Designing a minibinder against a bacterial BON domain-containing protein

Target, a bacterial BON domain-containing protein or one domain of it: MSQKDDDRAIAKTARGAMARSSLDISELNIVCVGGFIDLQGKVRAPRGGAGTVSVKREFEQIKVLVRSVRGVKDVRGDRVILIEAS

Starting binder, 63 residues: SAGRQVTITERELREWMPLAREYIALLRTDPAGAERLARRHRRNPNLVAALINSGAAQMEREQ

Predicted starting complex, target first:
């Protein structure tokens, strides 16, 4: 079993975990190499204007969830652009 | 030393997207021009961080 297969499985699981978030992650990309996850792109407030969600706080929770995925060694998301409703 | 977390509004994103595209294009052919573009906006640190983060992400994807 190769590290590429492991990384692919890790990224798939992480994407599933992130999909449970209320945030709009349609422009968020996941790169996993050697168990290290780099989140890239953009994350937005929930579609439909639910209004009170702190994108920053919710994104920190996403990173926590991804860090708990089996095989993840570390998560960085500091280059993701967070987009608040207003 | 990597880019920093950027939080902006939808309005700011819409206004800044053309600049980010220009910055990325300049990184390949005119890095000094990319730096001049970023310096032109130095009074808007969120914009500068967004440009740098976009450029760094693009360079990593190209490797």
């Amino acid at each position: 079993m190769s590290q590429k297969d492991d990384d692919r499985a890790i990224a798939k699981t992480a994407r599933g975990a992130m999909a449970r978030s209320s945030l709009d992650i349609s422009e968020l990309n996941i790169v996993c190499v050697g168990g290290f996850i780099d989140l890239q792109g953009k994350v937005r407030a929930p579609r439909g204007g639910a209004g009170t969600v702190s994108v920053k706080r919710e994104f920190e929770q996403i990173k926590v969830l991804v860090r708990s995925v089996r095989g993840v060694k570390d998560v960085r998301g500091d280059r993701v652009i967070l987009i608040e409703a207003s | 030393s990597a880019g920093r977390q950027v939080t902006i509004t939808e309005r700011e994103l819409r206004e800044w997207m053309p600049l980010a595209r220009e910055y990325i294009a300049l990184l390949r052919t005119d890095p000094a021009g990319a730096e001049r573009l970023a310096r032109r906006h130095r009074r808007n640190p969120n914009l500068v961080a967004a440009l740098i983060n976009s450029g760094a992400a693009q360079m990593e994807r190209e490797q």

The site centered on a target strand running from Ile81 to Glu84, with Asp78, Arg79 and Val80 in the preceding loop and Gln40, Lys42 and Arg44 nearby. The binder's strand, residues 6 to 9, paired with the target strand through backbone hydrogen bonds. Its first helix met target Lys42, Arg44 and Ile83, and its third helix faced target Arg79. All structures and effects on binding were computed, and none was tested by experiment. Each trial was built on the baseline, the best design up to that point.

In trial 1, A56L left predicted affinity about the same. Leucine in the third helix rested against target Arg79, which alanine had only grazed, but the extra contact brought no evident benefit and was not kept.

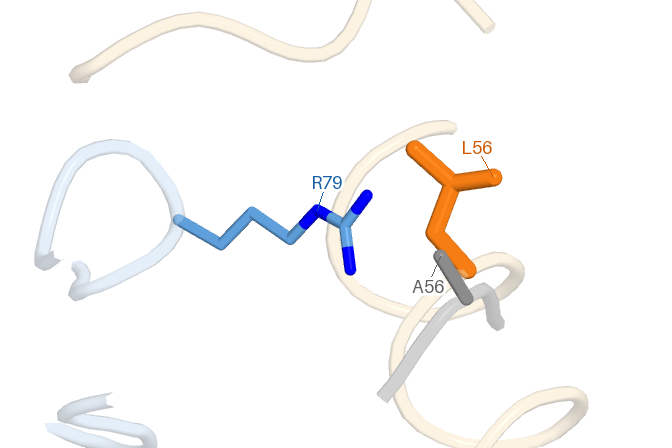
A56L is shown beside target Arg79, with the old side chain gray, the new one orange and the target blue. These views use one predicted model apiece and draw its polar contacts as dashes; the text goes by what most predictions agree on, which may be fewer bonds.

Trial 2, R4K, was also neutral by the score. Both positively charged side chains only brushed target Asp78 from the binder's opening loop. Binder Trp16 gained contact with target Ile81, but the baseline stood.

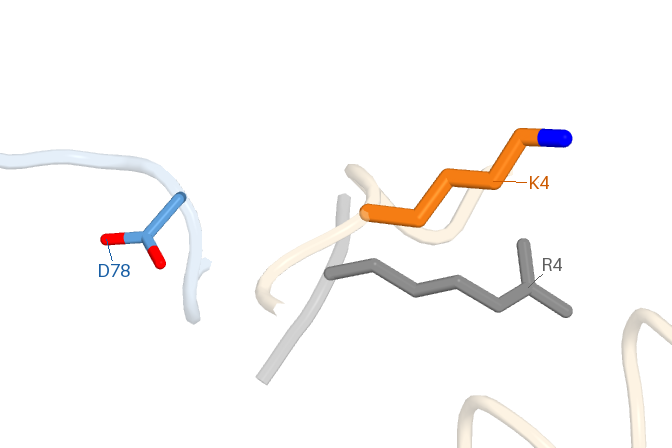
R4K is shown near target Asp78.

The calculation disfavored trial 3, which combined Q5I, T7G and T9F. The original residues had lain along target Asp78, Leu82, Glu84 and Ser86, whereas the variant could not be placed reliably. Glycine may have loosened the binder's strand, although its effect was not isolated.

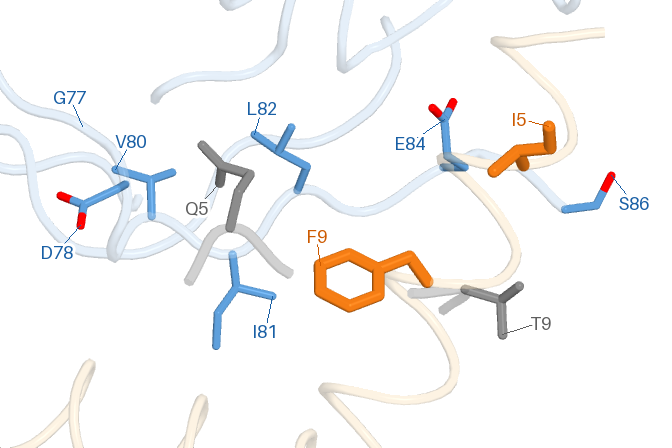
Q5I and T9F are overlaid on the earlier pose, near target Asp78, Leu82 and Ser86.

Predicted affinity decreased in trial 4, with A2E, E10R and N53D. No dependable binding mode emerged. Binder Glu10 had formed a salt bridge with target Arg44, so reversing its charge plausibly introduced repulsion. The other mutations, near target Asp78 and Arg79, may also have contributed.

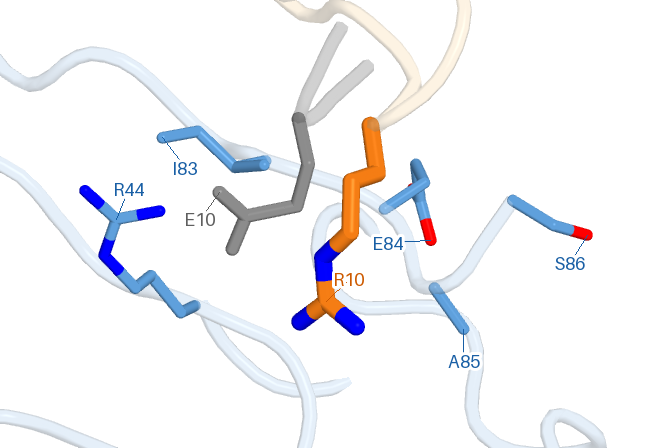
E10R is shown with target Arg44 and Ile83.

Trial 5 introduced V6L, L13H and E60A, and was favored by the calculation. In the first helix, His13 preserved leucine's packing against target Lys42 and Ile83 while adding hydrogen bonds to target Lys42 and Arg44. Binder Leu6 reached target Ile81. Binder Ala60 gave up a salt bridge to target Arg79 but removed a negative charge close to target Asp38. The gain could not be divided among the mutations here, and all three entered the baseline.

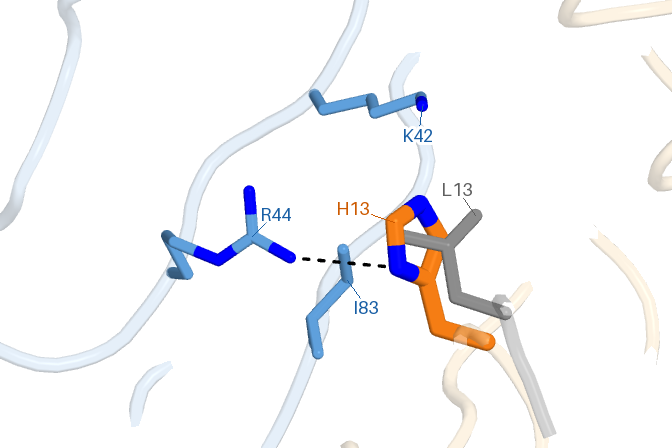
L13H is shown with target Lys42, Arg44 and Ile83.

Q5M and L6V, in trial 6, were expected to enhance affinity. Binder Met5 kept glutamine's contacts with target Asp78 and Leu82 and also reached target Phe59, a suitable partner for a flexible nonpolar side chain. Its backbone bonded to that of Asp78. The restored binder Val6 still touched target Ile81 and added a backbone hydrogen bond to target Val80. Both mutations were carried forward.

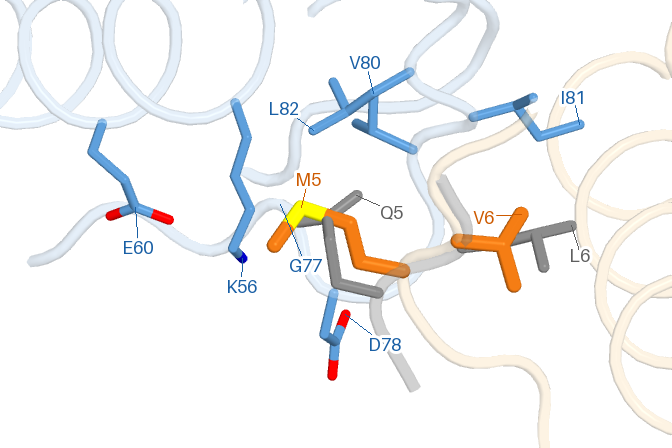
Q5M and L6V are shown with target Asp78, Val80, Ile81 and Leu82.

Trial 7, A57N, was superior by the score and became the baseline. Like alanine, asparagine lay against target Gln40, but its amide also formed a hydrogen bond to the backbone of target Arg79. This probably helped anchor the third helix.

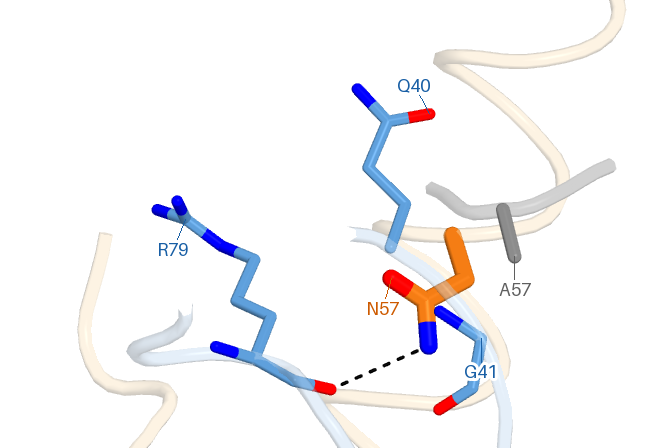
A57N is shown with target Gln40, Gly41 and Arg79.

With V6A, I8A and A56P in trial 8, predicted affinity decreased sharply. Binder Val6 and Ile8 had both covered target Ile81, and the variant had no well-defined position on the target. Alanines would shrink that hydrophobic contact, and proline could distort the third helix, so either effect might have been responsible.

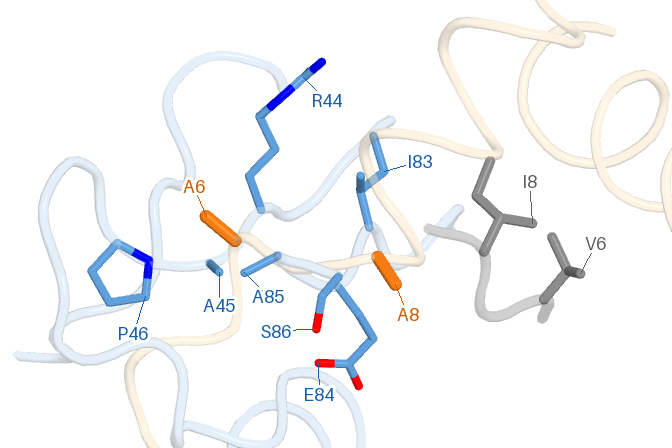
V6A and I8A are overlaid on the earlier pose, with target Arg44, Ile83 and Glu84.

Trial 9, comprising R4A, I8W and A60L, was strongly disfavored by the calculation. The modeled complex became uncertain. Binder Arg4 and Ala60 had made only glancing contacts, so the likeliest cause was bulky tryptophan where Ile8 had fitted against target Ile81.

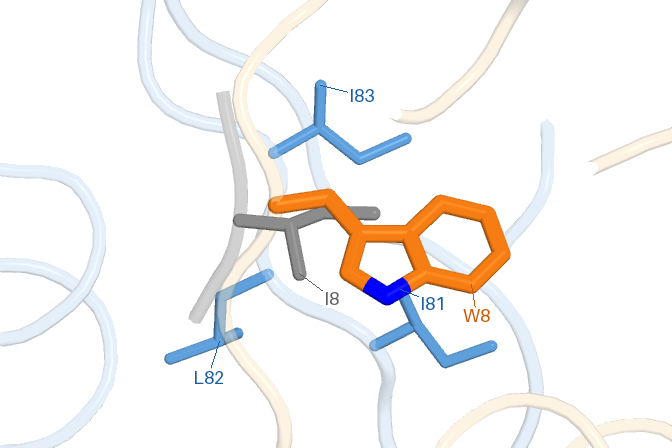
I8W is shown with target Ile81, Leu82 and Ile83.

R4Y, M17I and N57S were expected to reduce affinity greatly in trial 10. Serine may have been too short to reproduce the bond from binder Asn57 to target Arg79. With no trustworthy structure, however, effects from binder positions 4 and 17, previously at the edge of the interface, could not be excluded.

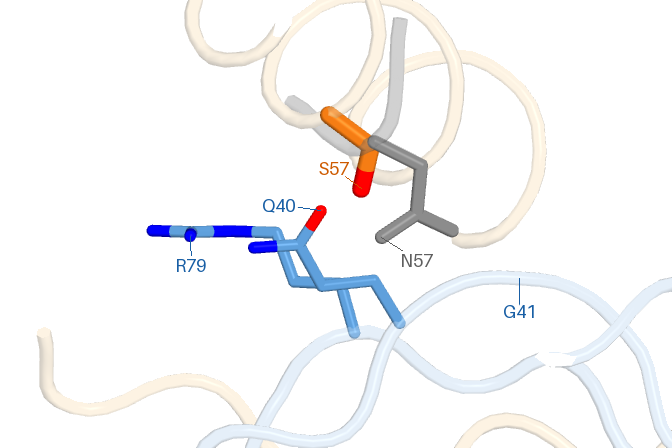
N57S is shown with target Gln40, Gly41 and Arg79.

Trial 11 paired R4H with E10P and was far inferior by the score. Binder position 4 remained peripheral. Pro10 lay against target residues 84 to 86, but lost glutamate's salt bridge to target Arg44 and its backbone hydrogen bond with target Glu84. Proline has neither a charge nor a backbone amide hydrogen, which made it the probable cause. New packing by binder Ile8 and Trp16 did not compensate.

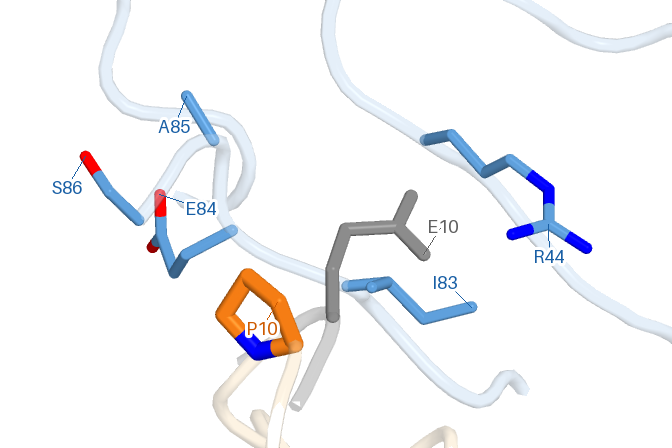
E10P is shown with target Arg44, Glu84, Ala85 and Ser86.

In trial 12, H13V decreased predicted affinity. Valine retained contact with target Ile83 but lost the packing against target Lys42 and the hydrogen bonds to Lys42 and Arg44. This single mutation suggested that histidine's reach and polarity both suited the position.

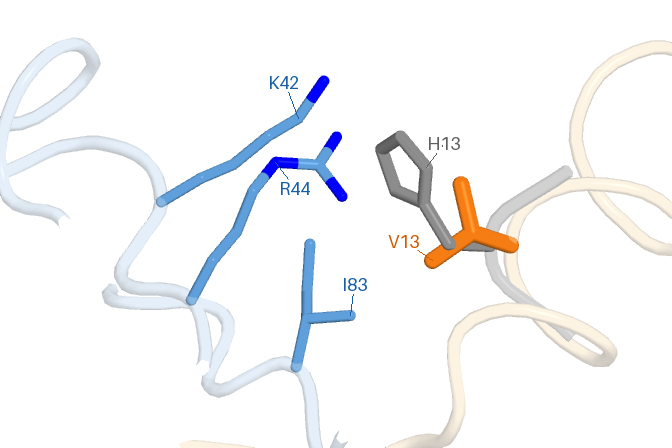
H13V is shown with target Lys42, Arg44 and Ile83.

The combination of V6L, E10W and N53Y in trial 13 was disfavored by the calculation. Binder Leu6 made the same contacts as valine. Trp10 kept the backbone bond to target Glu84 but lost the salt bridge to target Arg44. Binder Tyr53 hydrogen-bonded to target Asp78 instead of Arg79, while binder Met5 lost its hold on Asp78. Either the missing charge or this rearrangement could have explained the result.

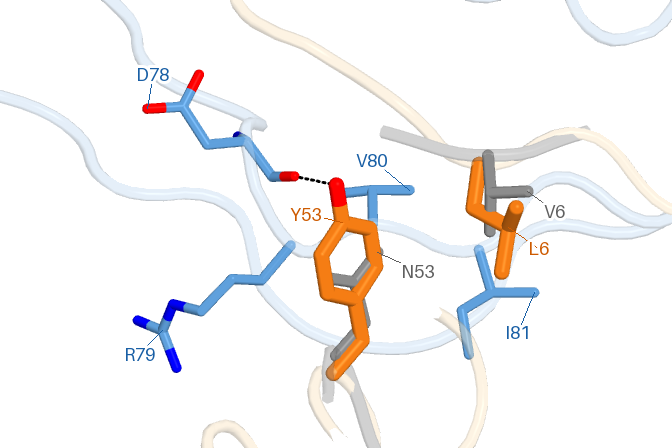
N53Y and V6L are shown with target Asp78, Arg79, Val80 and Ile81.

Trial 14, the reversion M5Q, was inferior by the score. Glutamine recovered its hydrogen bond to target Val80, but the contact with target Phe59 disappeared, as did the backbone bonds from binder position 5 to target Asp78 and from binder Val6 to target Val80. The result supported methionine as a source of the gain in trial 6.

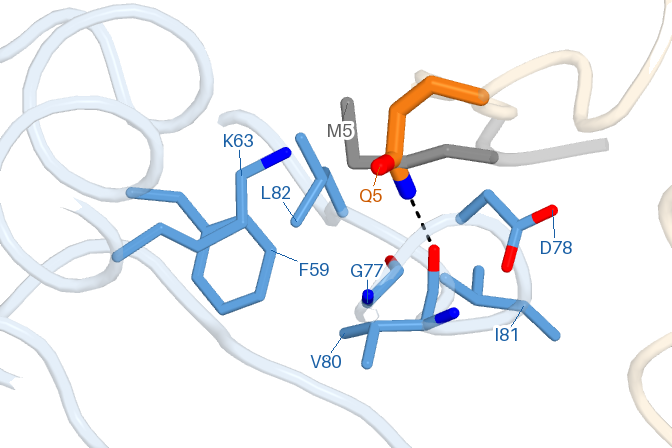
M5Q is shown with target Phe59, Asp78, Val80 and Leu82.

I8W alone, in trial 15, was expected to reduce affinity greatly. As in trial 9, no reliable complex was found, and this time the tryptophan was sufficient. Its large ring probably could not fit beside target Ile81 while the backbone stayed paired with target Leu82 and Glu84.

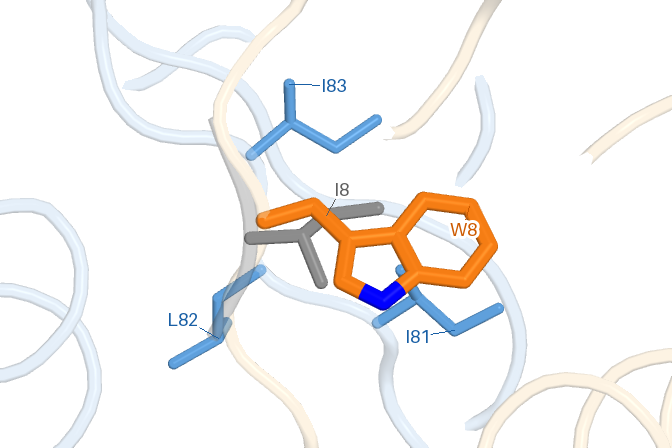
I8W is shown beside target Ile81, Leu82 and Ile83.

In trial 16, A50F produced a large increase in predicted affinity. Alanine in the third helix had scarcely reached target Ile81, whereas phenylalanine packed against it, probably burying more of a hydrophobic surface already flanked by binder Val6 and Ile8. Elsewhere, binder Met5 shifted its packing from target Asp78 to Val80, and binder His13 lost its bond to target Arg44, which therefore seemed dispensable. A50F joined the baseline.

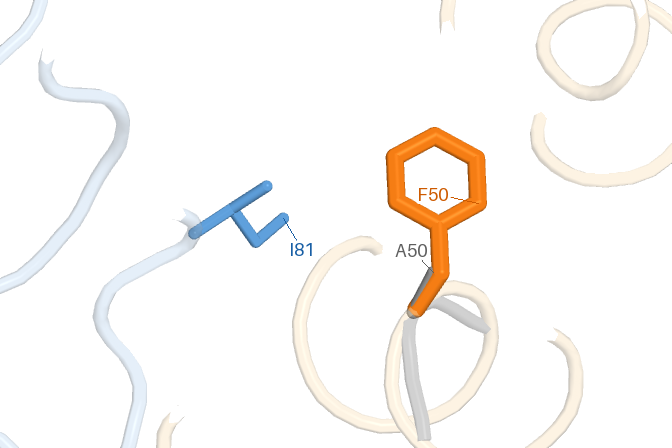
A50F is shown with target Ile81.

The calculation strongly disfavored T9I in trial 17. Binder Thr9 had only skimmed target Ile83 and Glu84, yet the variant could not be positioned with confidence. The contacts did not explain so large an effect.

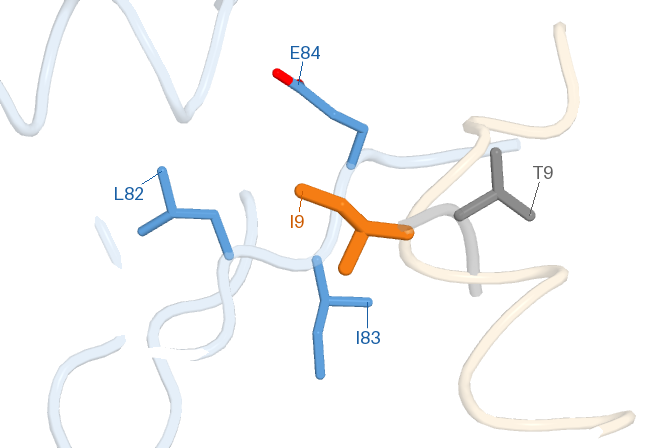
T9I is overlaid on the earlier pose, near target Leu82, Ile83 and Glu84.

Trial 18, with V6S, R11H and N53D, was far inferior by the score. Binder Ser6 lost valine's packing against target Ile81 and its backbone bond to target Val80, and binder Arg4 lost a backbone bond to target Asp78. Binder position 11 had no consistent contact before or after. Asp53 gained a salt bridge to target Arg79, but any benefit was apparently outweighed, perhaps by the looser strand pairing.

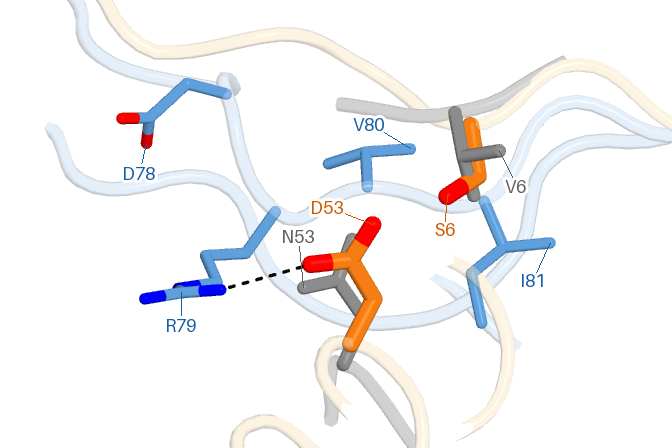
N53D and V6S are shown with target Asp78, Arg79, Val80 and Ile81.

The best design overall came from trial 16. It carried Q5M, L13H, A50F, A57N and E60A, had a confidently modeled interface, and was far superior to the start by the score.

Final binder: SAGRMVTITEREHREWMPLAREYIALLRTDPAGAERLARRHRRNPNLVAFLINSGANQMAREQ

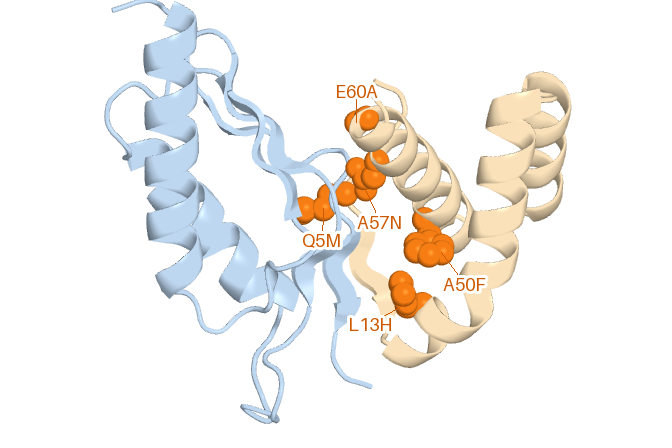
The final complex is shown with the target pale blue, the binder pale orange and the side chains that differ from the start as orange spheres.

The predictions favored a binder whose backbone paired with the target from Asp78 to Glu84 and whose hydrophobic side chains surrounded target Ile81: branched residues at binder positions 6 and 8, and an aromatic ring at 50. At position 5 they preferred methionine, which reached target Phe59. Around this core, they favored glutamate at 10 for target Arg44, histidine at 13 for target Lys42, and asparagine at 57 for the backbone of target Gly41 and Arg79. Binder Asn53, against target Arg79 and Ile81, was retained, though never varied alone.

The clearest substitutions to avoid were tryptophan at 8, isoleucine at 9, valine at 13 and glutamine at 5. With less certainty, the combined mutations also argued against small side chains at 6 and 8, glycine in the strand, proline in the interface helices, and removing the negative charge at 10.